The target was a putative monooxygenase from Roseisalinus antarcticus.

Target sequence: MEQPVEQRLVAKITAVPGKEAELGQMLTRLVTDTRSEEGCLRYDLYQDPDDAGTWIFVENWASYEIWQKHVNGPGFQAFKKAIVGIAATGPYKFDDFA

Starting nanobody, numbered sequentially along its chain: QVQLVESGGGLVQAGGSLRLSCAASGSVSVFISMGWYRQAPGKQRELVATIESGGRTNYADSVKGRFTISRDNAKNTVYLQMNSLKPEDTAVYYCRHVGIYDGRLRGYWGQGTQVTVSS

Predicted starting complex, target first:
């Protein structure tokens, strides 16, 4: 095997109406913590231009295994629990065609 | 930057069909979604259908079962097949392309194509 395959993905998350500011603060903290993880090459947060309560993540990870470690890691799992009642949908992943 | 070229609008009788096309050209670093919105005179622009980079689709309730969005990745073109058209579908239909451009998430609009459904 020559090299691990870089993982490139896009994810979306939408706030419960009225929870937009709270979700935004939690997402900003998630970005900061996640960017410090080994093998995180890109972890960028954008607000959806068509919906102020929706955010888009653009993520690059050094390998699929490193991405799995992030998703199954205590930081991300704690985040998933914390957003119950704050996020209406997501986070959900869809592949990046680029 | 992205350039959007819309086509396929026109006049059709109720119950008829039209197929809209929107070809996107130019460079985008990360494709997020493409879709269609519509605006009737005196009304707010409303979502009709979207297709995300991973293939997930979403439809307005008013068009579910009648309209189908699809994308030809090789041509970077999104289509809207509109069946069982009603006078209420009369509007200018706008293509929307959302992606990462120059480090920012941006959406671009087409100039619009008129769809008129007569009774």

Every structure and effect on binding here came from a prediction model, so each is a plausible guess rather than a measurement.

The first design changed two neighbors in the nanobody's CDR2 loop. After E52→V/S53→F, predicted affinity for the target was about the same. E52 had formed a salt bridge with target K12 and a hydrogen bond with Y92, while valine kept only its packing against F94. F53 lay against target R8, L9 and V10, whereas serine had touched F97. The whole binder shifted, with I32 reaching target F94 and R56 leaving target Y92. New packing may have offset the lost polar contacts. The starting nanobody remained the current lead.

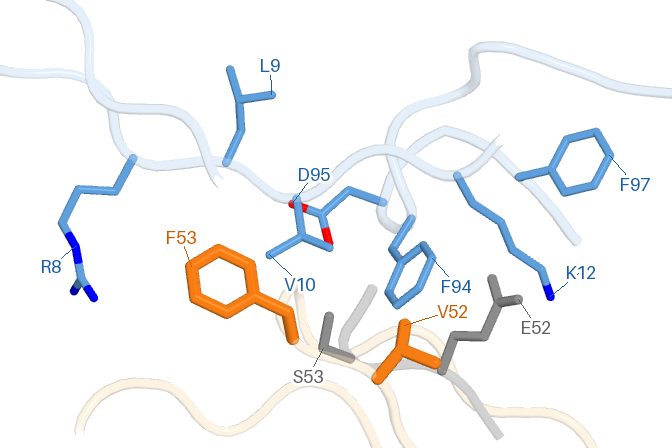
E52→V/S53→F, with old side chains in gray, new ones in orange, and target residues including R8, V10, K12 and F94 in blue. Throughout, dashed lines are the polar contacts of just the one model drawn; some don't hold up in repeat predictions, and the text doesn't count them.

All told, the F31→L variant was predicted to bind about as well as the current lead, and it was not kept. In CDR1, F31 had rested against target F97, but the smaller leucine found no steady partner. Binder I32 again picked up target F94, and R56 lost target Y92. The aromatic contact at position 31 appeared dispensable.

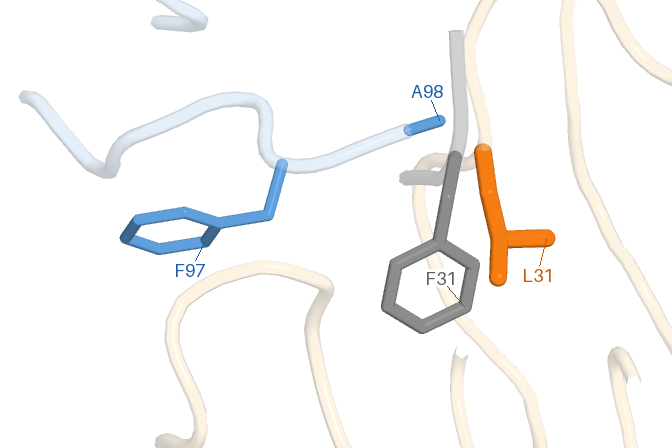
F31→L beside target F97 and A98.

The V30→H/R96→F variant was one to drop, with far weaker predicted binding. V30 in CDR1 had only grazed target V10, R42, V58 and D96, while R96 in CDR3 had made a salt bridge with target D50. The model could not place the variant reliably. Removing that charge pair was a plausible cause, though the histidine could also have contributed.

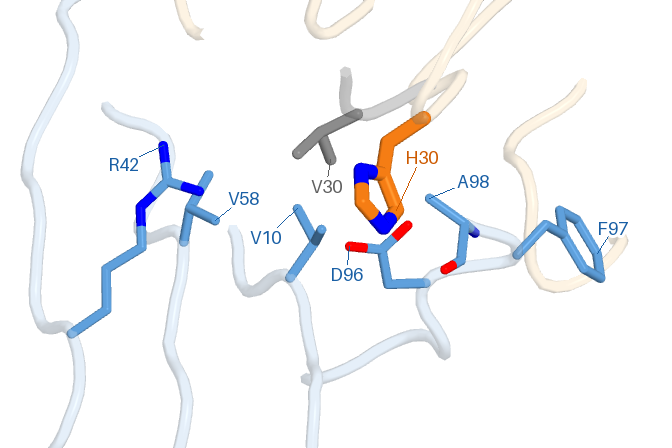
V30→H, overlaid on the earlier pose, near target V10, R42, V58 and F97.

Within CDR1, the I32→L mutation decreased predicted affinity. I32 had nestled against V10 and I56 on the target's strands, and with leucine there was no dependable pose. The two side chains are equal in size and similarly hydrophobic, which suggested that this patch preferred isoleucine's shape, branched close to the backbone.

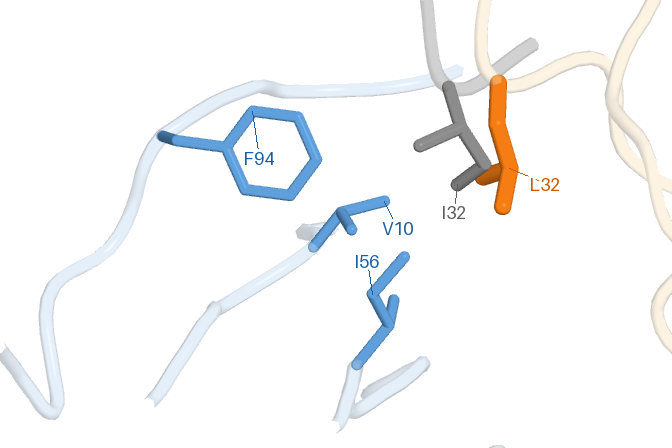
I32→L with target V10, I56 and F94.

After S53→M/I100→Y, predicted affinity was far lower. S53 had touched target F97, and I100 in CDR3 had packed against target Y46 and V58. Both replacements were bulkier and might have crowded the interface, but the variant's placement was too uncertain to blame either one.

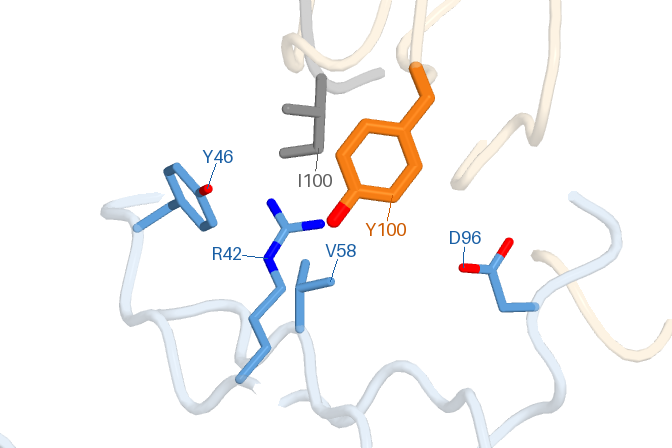
I100→Y, overlaid on the earlier pose, among target R42, Y46, V58 and D96.

All told, the R106→E variant was predicted to bind more strongly, and it became the current lead. This CDR3 position only brushed target P49, whether it held arginine or glutamate. Over in CDR2, S53 gained a hydrogen bond to target D95, but the contacts at the mutated position did not explain the gain.

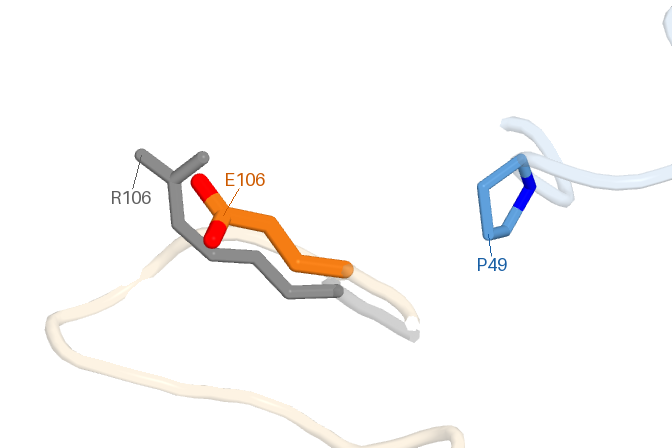
R106→E next to target P49.

The R96→L/G107→S variant was set aside, as its modelled binding was far worse. In CDR3, leucine could not replace the salt bridge from R96 to target D50, and serine added a side chain where G107 had skimmed target P49. No convincing pose emerged, and either mutation could have been responsible.

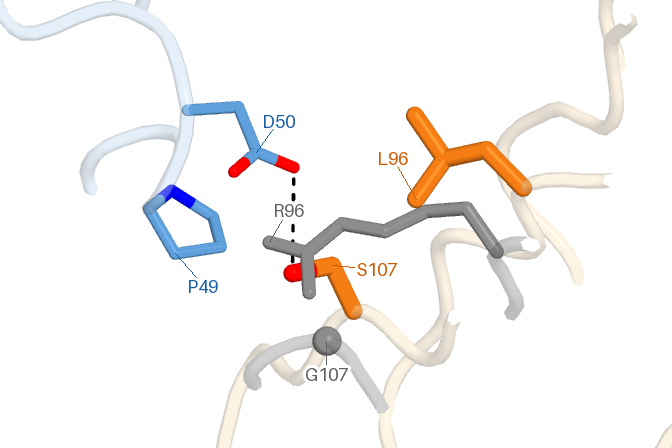
R96→L/G107→S beside target P49 and D50.

Within the binder, the E52→Y/R96→F change sharply decreased predicted affinity. E52 had paired with target K12 and packed against F94, while R96 had paired with target D50. Two uncharged rings could make neither salt bridge, which may be why the model no longer settled on a binding position.

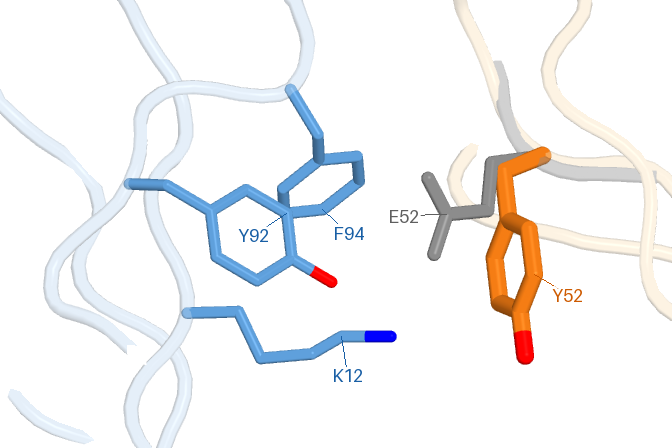
E52→Y, overlaid on the earlier pose, with target K12, Y92 and F94.

After V30→I/R104→L, predicted affinity was higher, and both mutations joined E106 in the current lead. V30 had made only glancing contact with target V10, R42, V58 and F97. Isoleucine, one carbon larger, packed properly against V58 and F97. In CDR3, L104 just grazed target Y46, as arginine had. Better filling of the hydrophobic patch by I30 was the more visible explanation, but neither mutation was tested alone.

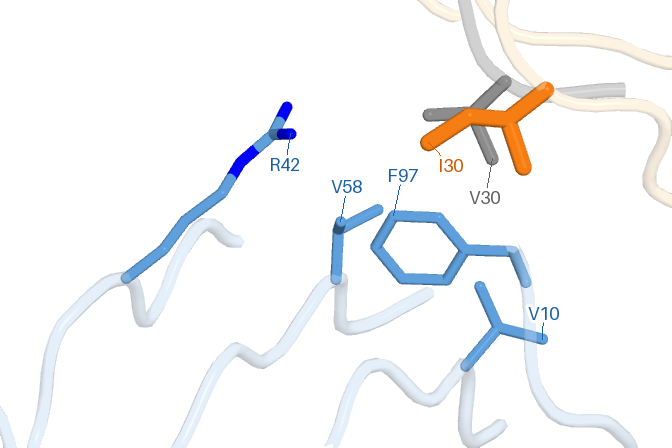
V30→I among target V10, R42, V58 and F97.

All told, the I30→L/R56→S variant was expected to bind far more weakly. I30 had sat against target V58 and F97, and R56 in CDR2 against target Y92. Leucine moved the branch point of the first side chain, and serine removed most of the reach of the second. Without a trustworthy pose or single mutants, the two effects could not be separated.

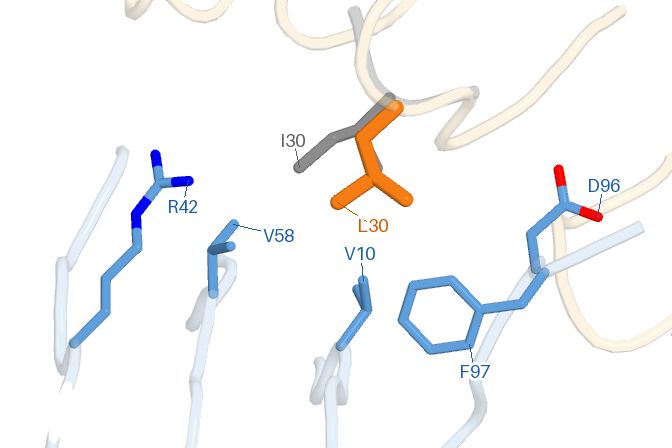
I30→L with target V10, R42, V58, D96 and F97.

The G54→I/R96→E variant was dropped, with far poorer predicted binding. In the current lead, R96 formed salt bridges with both D48 and D50 on a target loop, so glutamate would probably have been repelled there. G54 in CDR2 lay lightly against target F94 and D95, where isoleucine may have lacked room. The model gave no reliable complex in which to check either idea.

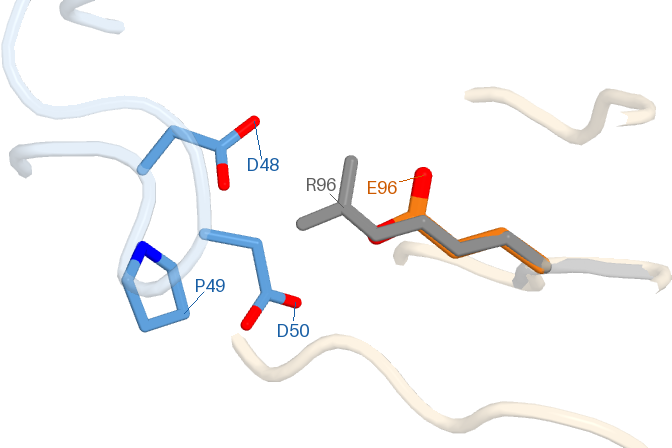
R96→E, overlaid on the earlier pose, beside target D48, P49 and D50.

Within the binder, the R56→M/G107→K change greatly reduced predicted affinity. R56 had leaned on target Y92, and G107 had just reached target P49 and D50. A lysine near that acidic loop might look attractive, but glycine fits tight spaces and backbone shapes that other residues cannot. The variant had no clear pose, and the methionine's share of the loss was unknown.

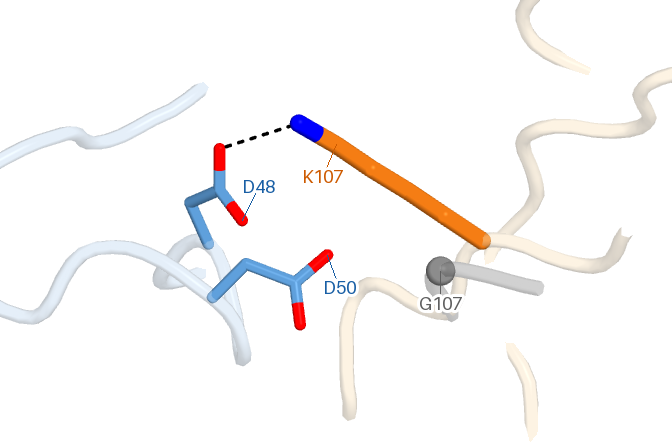
G107→K near target D48 and D50.

After E52→R, computed affinity was far lower. Glutamate had held a salt bridge with target K12, a hydrogen bond with Y92, and packing against Y92 and F94. Arginine kept only F94, adding a hydrogen bond to its backbone. Binder S53 and G54 gained backbone hydrogen bonds to target D95, but S53 lost its earlier bond to that residue, and I32 came away from target I56 and F94. Since valine had been tolerated at position 52 alongside F53, the harm plausibly came from putting a long, positive side chain near target K12, beyond simply losing the salt bridge.

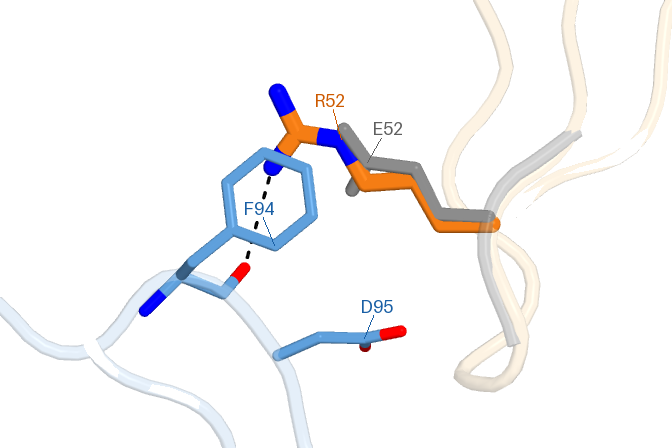
E52→R, with the earlier binder overlaid on the new pose, beside target F94 and D95.

All told, the R96→Y variant was predicted to bind far more weakly. Tyrosine had no positive charge to offer target D48 and D50, and the model could not position the binder with confidence. Earlier mutations of R96 had each come with a second change. This one showed that replacing the arginine was enough by itself, probably because its salt bridges anchored the binder to the loop.

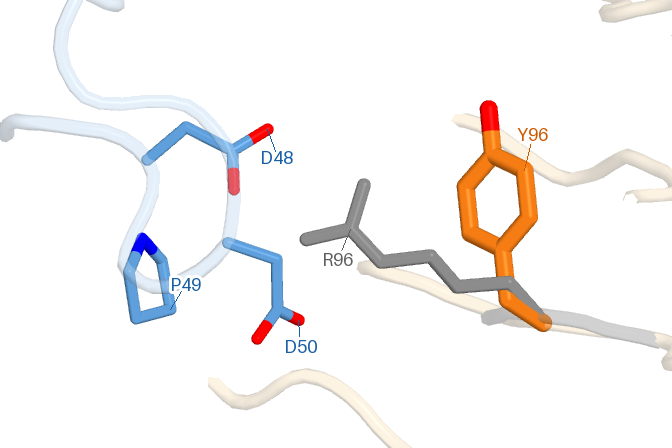
R96→Y, overlaid on the earlier pose, with target D48, P49 and D50.

The G107→Q variant was discarded, its predicted binding far worse. Although G107 had hardly touched target P49 and D50, replacing it alone left no credible pose. Together with the serine and lysine designs, this suggested that the position needed glycine's small size or backbone freedom.

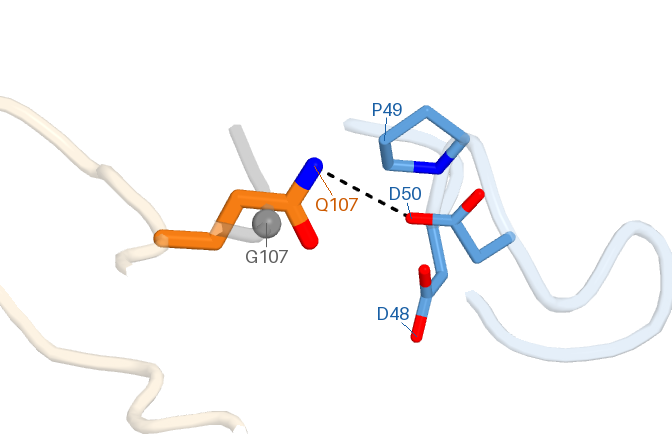
G107→Q beside target D48, P49 and D50.

Within CDR3, the V98→L/E106→R change greatly increased predicted affinity, making this design the current lead. V98 had touched target P49 in the starting nanobody but by this stage had no steady contact. The longer leucine reached target D48 and packed against it. Position 106, restored to arginine, still only brushed target P49. The new packing was a reasonable explanation, especially as glutamate had earlier outperformed arginine at 106, but the paired mutations left the credit unresolved.

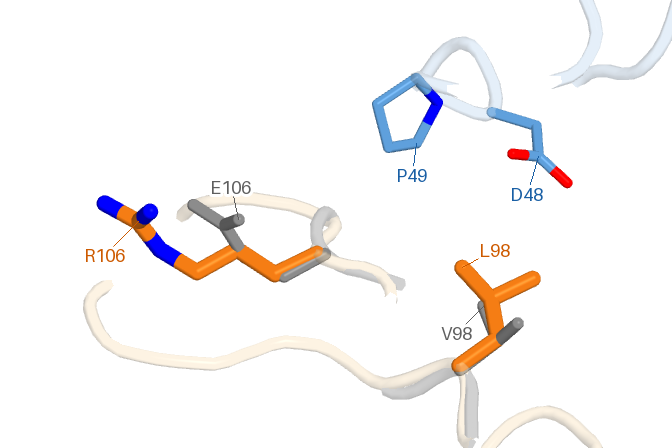
V98→L/E106→R with target D48 and P49.

After I32→S/L105→N, predicted affinity was far lower. I32 had covered target V10, I56 and F94, while L105 in CDR3 had lain against target Y46, P49 and I56. Small polar side chains were probably a poor match for this largely hydrophobic surface. The variant could not be placed reliably, and the cost of each mutation remained unknown.

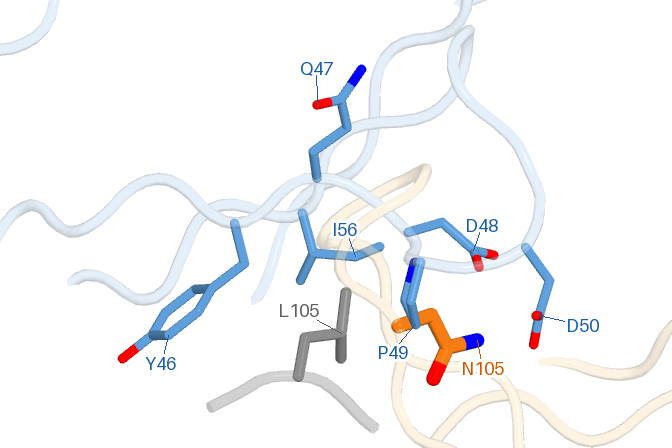
L105→N, overlaid on the earlier pose, near target Y46, P49 and I56.

All told, the S53→D variant was predicted to bind more weakly. Serine had packed against target D95 and formed a hydrogen bond with it. Aspartate instead rested on target F94, with its negative charge close to that of D95. Trading a hydrogen bond for repulsion likely explained the decline.

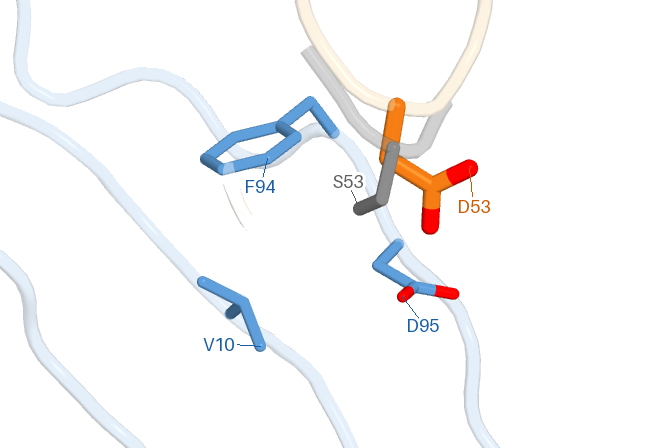
S53→D beside target V10, F94 and D95.

The best design overall was the one produced by V98→L/E106→R. With position 106 back to its original residue, it differed from the starting nanobody by V30→I/V98→L/R104→L. It was predicted to bind far better than the start, through a confidently modelled interface.

Its sequence: QVQLVESGGGLVQAGGSLRLSCAASGSVSIFISMGWYRQAPGKQRELVATIESGGRTNYADSVKGRFTISRDNAKNTVYLQMNSLKPEDTAVYYCRHLGIYDGLLRGYWGQGTQVTVSS

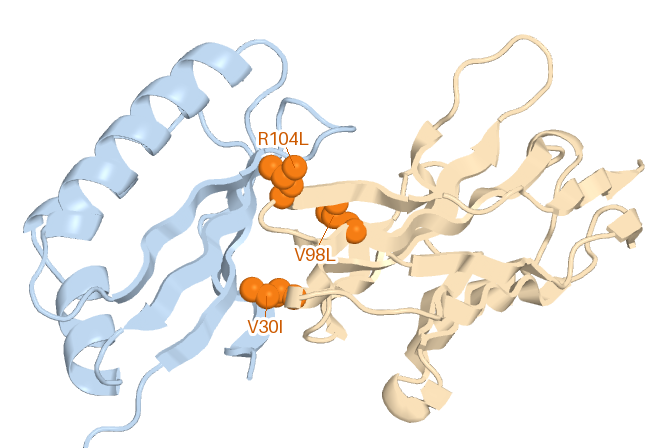
The whole final complex, with the target in pale blue, the binder in pale orange, and the side chains of V30→I/V98→L/R104→L as orange spheres.

The predictions favored a binder that covered the target's strands with well-fitted aliphatic side chains. Binder I30 met target V58 and F97, I32 met V10, I56 and F94, I100 met Y46 and V58, and L105 met Y46, I56 and the loop residue P49. Shape seemed to matter as well as hydrophobicity, since even leucine was a step down at position 32.

Around that patch, they favored complementary charges and hydrogen bonds. The target's acidic loop called for arginine at binder position 96, paired with D48 and D50, and glycine at 107. In the best design, binder L98 also packed against target D48, and framework W109 against target D50. In CDR2, glutamate at 52 suited target K12 and Y92, and serine at 53 suited target D95. Beside them, binder G54 made a backbone-to-backbone hydrogen bond with target F94, and R56 rested on target Y92.

The changes to avoid, as far as the predictions went, were replacing binder R96 or G107, putting a positive charge at 52 or a negative one at 53, and probably introducing polar or much bulkier side chains into the hydrophobic patch. The gains came in designs that left those anchors intact and changed positions with little contact, including two that added a single carbon to a valine just short of the target's surface.